# An antibody Fv interface with human FDXACB1

The binder covers a surface of human ferredoxin-fold anticodon-binding domain-containing protein 1 (FDXACB1) formed by a lysine-bearing loop, the start of the following helix and neighbouring strands.

Target sequence: LYPPCYVHDVSFWIDQKKGFDELEFHTVARAVSQDTIISIQFLSRFQHPKTQQVSLCYRLTYQTCDKALTQQQVASMQSQFRKEIQQHLYVIPR

Starting Fv: VH: QVQLVQSGAEVKKPGATVKISCKVSGYTFDDYYMHWVQQAPGKGLEWMGRVDPEDGDTKYDPKFQGRVTITADTSTDTAYMELSSLRSEDTAVYYCARDYSPEASYFRYFDYWGQGTLVTVSS VL: DIVMTQSPDSLAVSLGERATINCKSSQSVKFHSDNKNYLAWYQQKPGQPPKLLIYYASTRESGVPDRFSGSGSGTDFTLTISSLQAEDVAVYYCQQYMGHPTFGQGTKLEQL

Structure prediction before any mutation:
């Protein structure tokens, strides 16, 4: 009746001086998934008590309106997204 | 006391290049981004780009991409903005501005500004 | 680019009266990881560079009088001058810094 919906979280360390470009994060998600990521929700901010490094965690929801997605296709998109944010944003995926 | 002191006014012909300096004092130059903002006569403010003086990393507004080069010389605590292929619509006051940088934001607001440099482009 | 639209383009206000300037962004300027609105206000007097008044939509910069206040969230923001003084005659700009900076077109505030 409805296309399946897949949820994957991504977390990463940010560079606190360079900062995190949240708008570009959304742009990369849209480009890598060809708009299959329909929702991006901020979940949490963690500051490591020893190193003071900051990580962010976002929840990605994958869905299409007219094609069934497989878990393998979504996993591939998630893997590519993790690579792309490391290459284009000053982040290190966890 | 934080100061941003810009080079003097310039008159240029269309097609020329201008390079404006912004010498800072009163703070550690390497610790803050330096931004450049254009204000055409009777018009609003337009962000052109910025540089991180620590490593030379730059970002430019697409409107100026390909014509603007922003640099920093940490040995003289001076930032530069170079704008090439000048047109009559580039006649404007150009400001350097320091961001206020204690936050994790990628882009920031500007707490100190240079006095401005008028560039006039006329045939 | 995030487009910033101010209203009105100009207004005239009597000394001691309230002035209200609105700013609307084409998309949210709320940074979700810290839940702050990345919106600043500037004052610019003739022949001078802009002066920062407000950041994070509502936080006054050091040395800015209490009569200046900012409010709003997401896409709709307001700068209020509770009791206009003669030195407040200037052009006011909003600026977002959620993405690369863009400014509103400016609002000219004049004394009636």
């Amino acid at each position: 009746l409805y296309p399946p919906c897949y949820v994957h979280d991504v977390s990463f360390w940010i560079d606190q001086k360079k900062g995190f470009d949240e708008l570009e994060f959304h742009t990369v998600a849209r480009a890598v998934s060809q708009d299959t990521i329909i929702s991006i929700q901020f979940l949490s901010r963690f500051q490591h008590p020893k190193t003071q490094q900051v990580s962010l965690c976002y929840r990605l929801t994958y869905q299409t309106c007219d094609k069934a997605l497989t878990q393998q296709q979504v996993a591939s998109m998630q893997s590519q997204f993790r690579k792309e944010i490391q290459q284009h944003l000053y982040v290190i995926p966890r | 006391q934080v100061q941003l002191v810009q080079s003097g006014a310039e008159v240029k012909k269309p097609g020329a290049t201008v390079k404006i300096s912004c010498k800072v004092s009163g703070y550690t130059f390497d610790d803050y981004y330096m931004h450049w903002v254009q204000q055409a006569p009777g018009k609003g403010l337009e962000w052109m780009g910025r540089v991180d003086p620590e490593d030379g990393d730059t970002k430019y507004d697409p409107k100026f991409q390909g014509r603007v080069t922003i640099t920093a010389d940490t040995s003289t605590d001076t930032a530069y903005m170079e704008l090439s292929s000048l047109r009559s619509e580039d006649t404007a006051v150009y400001y350097c501005a320091r961001d206020y940088s204690p936050e994790a934001s990628y882009f920031r607001y500007f707490d100190y500004w240079g006095q401005g440099t008028l560039v006039t482009v006329s045939s | 680019d995030i487009v910033m639209t101010q209203s009105p383009d100009s207004l005239a206000v009597s000394l001691g009266e309230r002035a209200t300037i609105n700013c609307k962004s084409s998309q949210s300027v709320k940074f979700h990881s810290d839940n702050k609105n990345y919106l600043a206000w500037y004052q610019q007097k003739p022949g001078q560079p802009p002066k920062l008044l407000i950041y994070y939509a509502s936080t006054r910069e050091s040395g800015v009088p209490d009569r200046f206040s900012g409010s709003g969230s997401g896409t709709d923001f307001t700068l209020t001058i509770s009791s206009l003084q003669a030195e407040d005659v200037a052009v006011y700009y909003c600026q977002q810094y959620m993405g690369h900076p863009t400014f509103g077109q400016g609002t000219k505030l004049e004394q009636l």

Numbering is sequential along each chain. Binder residues are marked heavy or light, and unmarked residues belong to the target. All structures and binding outcomes are computed predictions, not measurements. Each trial modifies the template, the best design so far.

## The heavy chain along the target loop

Trial 1 makes heavy D57→I in CDR-H2, where aspartate forms a salt bridge with K18 and a hydrogen bond to Y90. After this change, the binder shows a predicted loss in affinity relative to the template. The variant cannot be placed reliably, but isoleucine's lack of a polar group is a plausible cause.

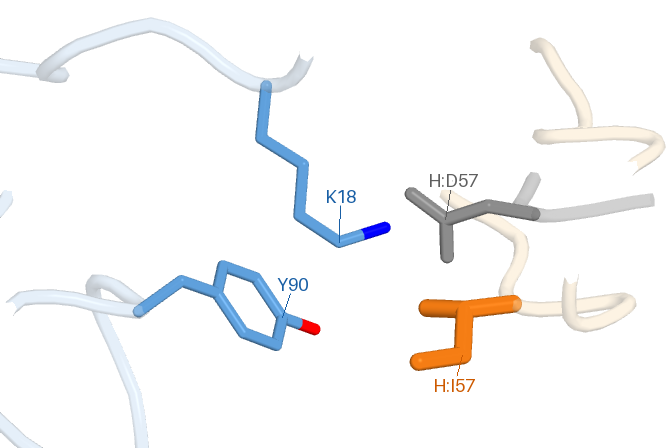
Heavy D57→I beside K18 and Y90, with the old side chain gray, the new one orange and target residues blue. The close-ups each come from a single predicted structure, whose polar contacts are dashed; the description keeps to bonds found in a majority of the models.

Trial 2 makes heavy F107→M in CDR-H3, where phenylalanine only grazes D21. With methionine in place, binding is predicted to be roughly maintained, and the template stands. The modelled pose is too uncertain to explain why.

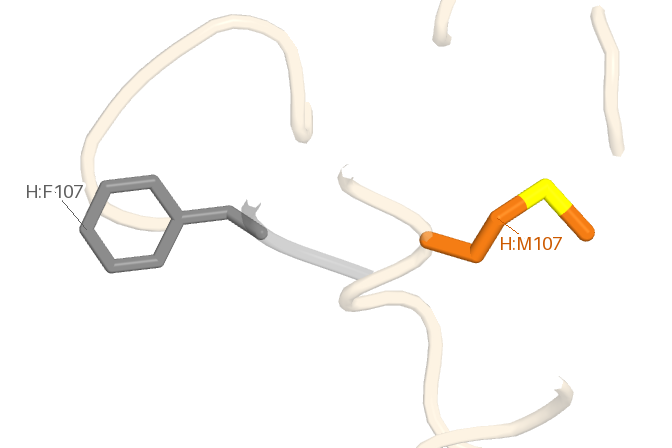
Heavy F107→M, with the old binder laid onto the new pose and no target residue close enough to draw.

Trial 3 replaces the same ring near D21 through heavy F107→W. With this change, predicted binding goes up sharply, and the variant becomes the template. Tryptophan hydrogen-bonds to D21, probably through the indole NH that phenylalanine and methionine lack. Its neighbours also engage: heavy A104 meets Q16, heavy Y106 rests against F20, and heavy R108 bonds to the K18 backbone.

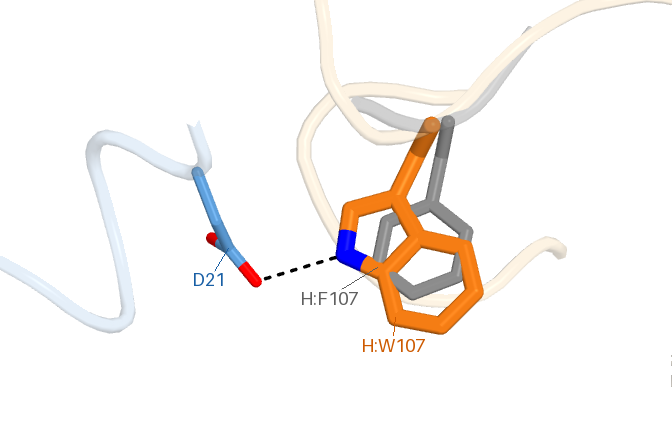
Heavy F107→W beside D21.

Trial 4 makes heavy A104→P, where alanine contacts Q16 and shares a backbone hydrogen bond with F20. Computed affinity is about level with the template, which is retained. Proline keeps the F20 bond. New packing of heavy Y33 and heavy D52 against K17 may offset the lost bond between heavy R108 and K18.

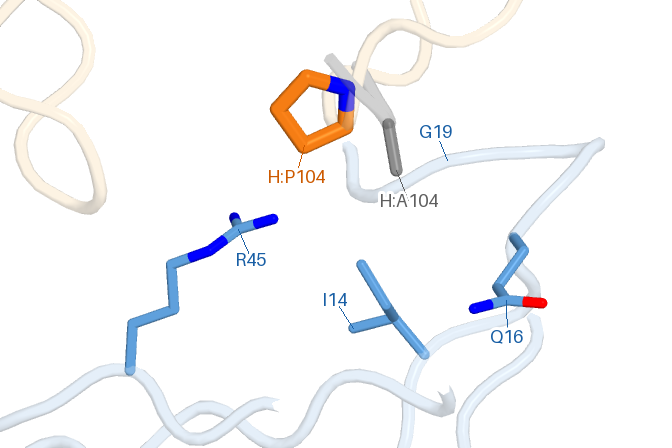
Heavy A104→P among I14, Q16, G19 and R45.

Trial 5 makes heavy Y106→W, where tyrosine lies against G19, F20, D21 and Y90 and pairs with the F20 backbone. With tryptophan here, predicted binding is greatly reduced. No dependable pose emerges, though the larger ring may not fit so closely surrounded a site.

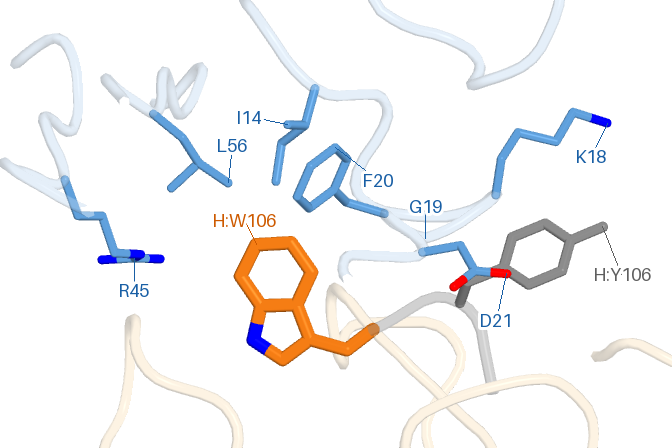
Heavy Y106→W near target residues including K18, G19, F20 and D21.

Trial 6 makes heavy D57→Y, again replacing the partner of K18 and Y90. Modelled binding stays essentially flat, and aspartate is kept. Tyrosine gives up the salt bridge but packs against Y90 and hydrogen-bonds to it. Alongside the isoleucine result, this suggests that hydrogen bonding matters more here than charge itself.

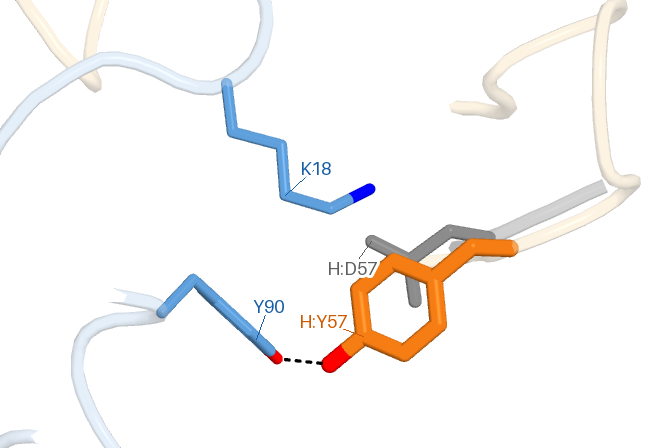
Heavy D57→Y beside K18 and Y90.

Trial 7 makes heavy A104→L at the alanine that meets Q16 and the F20 backbone. The binder shows a predicted gain in affinity and becomes the template. Leucine preserves the backbone bond and reaches R45, so its greater nonpolar length probably adds packing unavailable to alanine or proline.

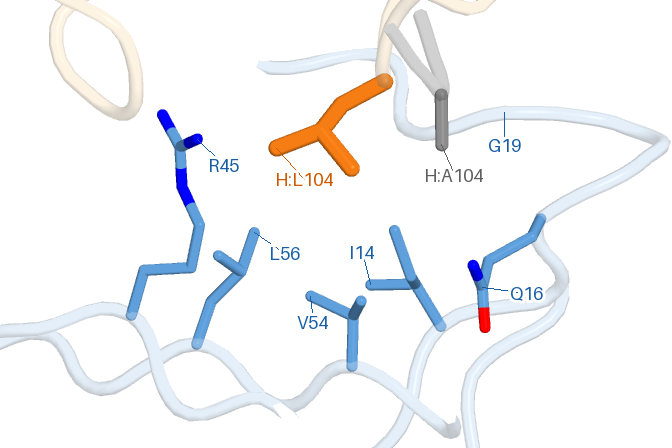
Heavy A104→L near target residues including Q16, R45, V54 and L56.

## The target lysines and the adjoining helix and strands

Trial 8 combines heavy D55→Q with light S33→V in CDR-L1. The aspartate forms a salt bridge with K18, while the serine contacts F42 and L56 and makes a backbone hydrogen bond to E22. With both applied, predicted binding is about maintained, and neither is adopted. Glutamine hydrogen-bonds to K18, and valine keeps the packing without the E22 bond. Each may be an adequate substitute, but their effects cannot be separated.

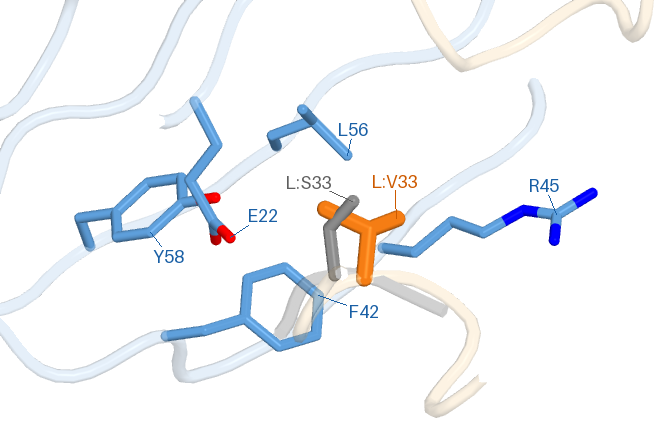
Light S33→V among E22, F42, R45, L56 and Y58.

Trial 9 pairs heavy R108→D with light M98→N in CDR-L3. The arginine hydrogen-bonds to the K17 and K18 backbone, and the methionine lies against E22. When both are replaced, predicted binding goes down. Aspartate finds no stable contact, and asparagine merely brushes D21 and L23. Either loss could be responsible, and new hydrogen bonds from heavy Y33 and heavy E103 apparently do not compensate.

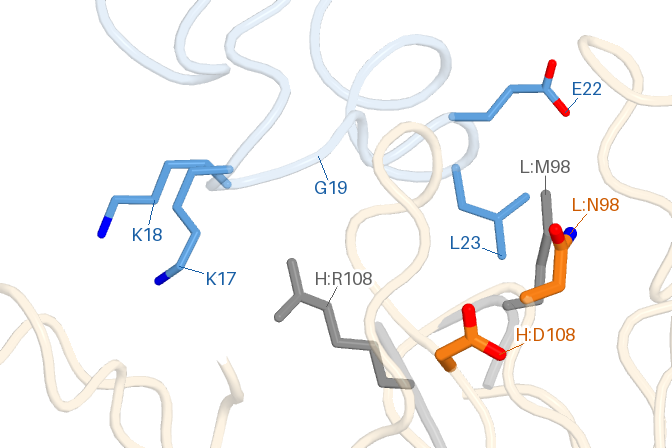
Heavy R108→D and light M98→N with K17, K18, G19, E22 and L23.

Trial 10 alters that backbone-binding arginine alone, through heavy R108→Y. The binder shows a large loss in computed affinity. Tyrosine bonds to the backbone of K17 but not K18, and light S33 loses contact with L56. These differences hardly explain so large a drop, although arginine's flexible, positive side chain may suit the loop's carbonyls better.

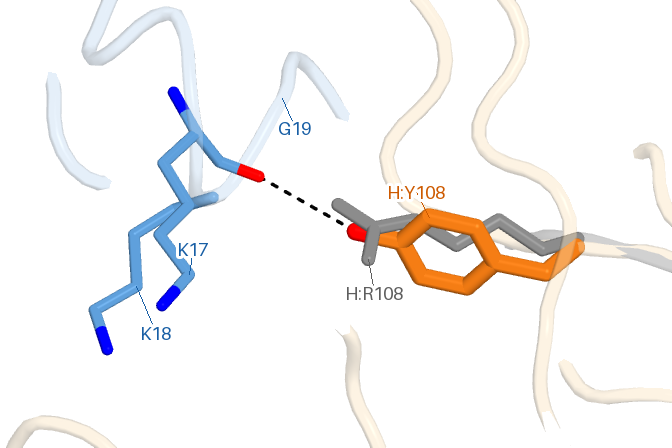
Heavy R108→Y beside K17, K18 and G19.

Trial 11 combines heavy D57→E with light S33→P. In the current template, the aspartate hydrogen-bonds to Y90, and the serine touches F42 and L56 and bonds to E22. With both applied, predicted binding is greatly enhanced, and the pair enters the template. Glutamate reaches both K18 and Y90. Proline keeps the packing and trades the E22 bond for a backbone hydrogen bond to R45. A longer acid and a stiffer loop may both help, but neither change is tested alone.

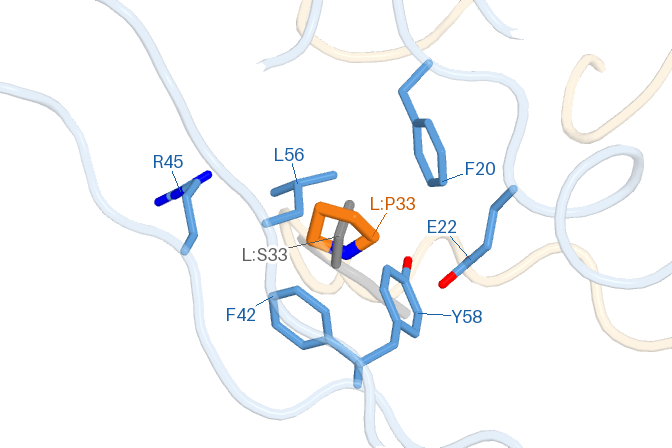
Light S33→P near target residues including E22, F42, R45 and L56.

## The light-chain loops and CDR-H2

Trial 12 makes light Q27→L and light P33→L. The glutamine skims L23, while the proline contacts F42, L56 and R45. With the two leucines, modelled binding falls steeply. Light L27 has no persistent contact, and light L33 retains L56 and R45 but loses F42. Light F31 also loses its F20 packing, and light H32 its backbone bond to E22. This suggests a disturbed CDR-L1, to which either change could contribute.

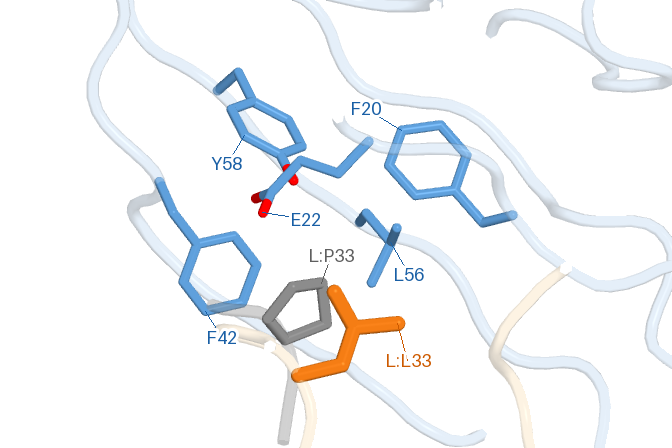
Light P33→L among F20, E22, F42, L56 and Y58.

Trial 13 makes light G99→I in CDR-L3, where glycine scarcely meets L23. After this change, predicted affinity is lower than the template's. Isoleucine packs against L23, but the framework residue light I2 no longer does. The added bulk seems only to exchange one contact for another, and may strain the loop.

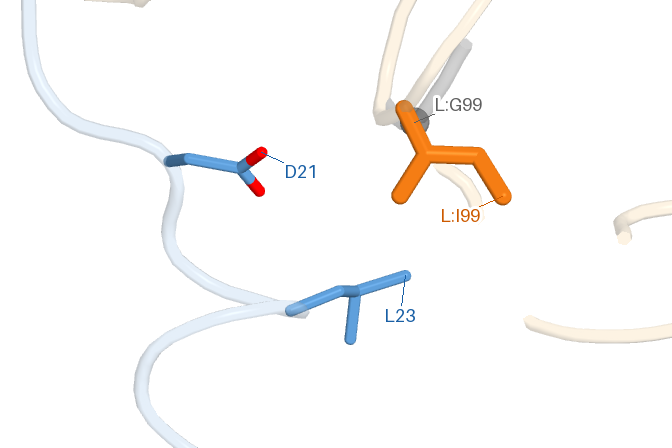
Light G99→I beside D21 and L23.

Trial 14 makes heavy D55→K, reversing a charge paired with K18. Binding is predicted to be roughly maintained, and the template is unchanged. Lysine makes no lasting contact, heavy D52 loses its bridge to K18, and contacts with Y90 lapse. The contacts do not explain this tolerance.

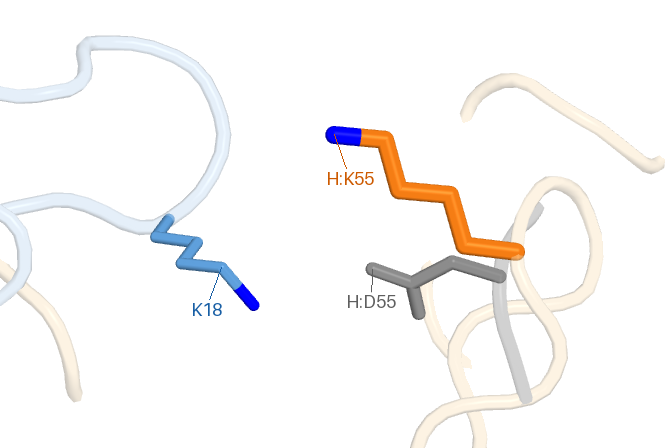
Heavy D55→K beside K18.

## The complete interface

The best design is the template from trial 11, carrying heavy D57→E, heavy A104→L, heavy F107→W and light S33→P. It is predicted to bind far better than the starting Fv, with a confidently modelled interface.

Final Fv: VH: QVQLVQSGAEVKKPGATVKISCKVSGYTFDDYYMHWVQQAPGKGLEWMGRVDPEDGETKYDPKFQGRVTITADTSTDTAYMELSSLRSEDTAVYYCARDYSPELSYWRYFDYWGQGTLVTVSS VL: DIVMTQSPDSLAVSLGERATINCKSSQSVKFHPDNKNYLAWYQQKPGQPPKLLIYYASTRESGVPDRFSGSGSGTDFTLTISSLQAEDVAVYYCQQYMGHPTFGQGTKLEQL

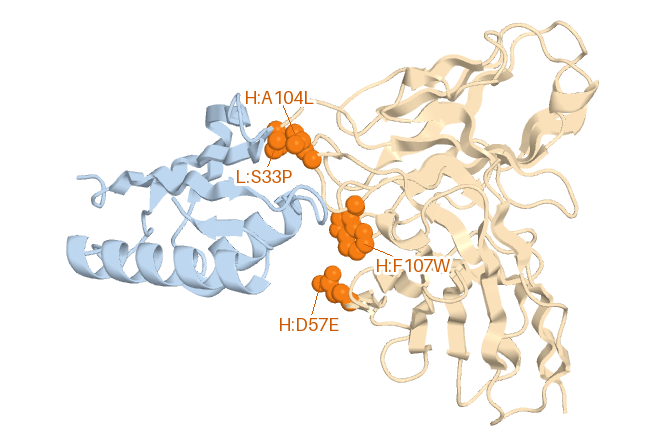
The final complex, with the target pale blue, the binder pale orange and side chains that differ from the start as orange spheres.

The predictions favor a CDR-H3 that follows the target loop closely: leucine at heavy 104 against R45 and V54, tyrosine at heavy 106 across G19 to D21, tryptophan at heavy 107 bonding to D21, and arginine at heavy 108 on the K17 backbone. Acidic CDR-H2 residues face K17 and K18, with a hydrogen-bonding side chain preferred at heavy 57 and more freedom at heavy 55. Light F31, light H32 and light M98 cover the start of the helix, while proline at light 33, favored together with glutamate at heavy 57, covers F42 and L56.

The predictions disfavor isoleucine at heavy 57 or light 99, tryptophan at heavy 106, the tested replacements of heavy R108, and paired leucines at light 27 and light 33.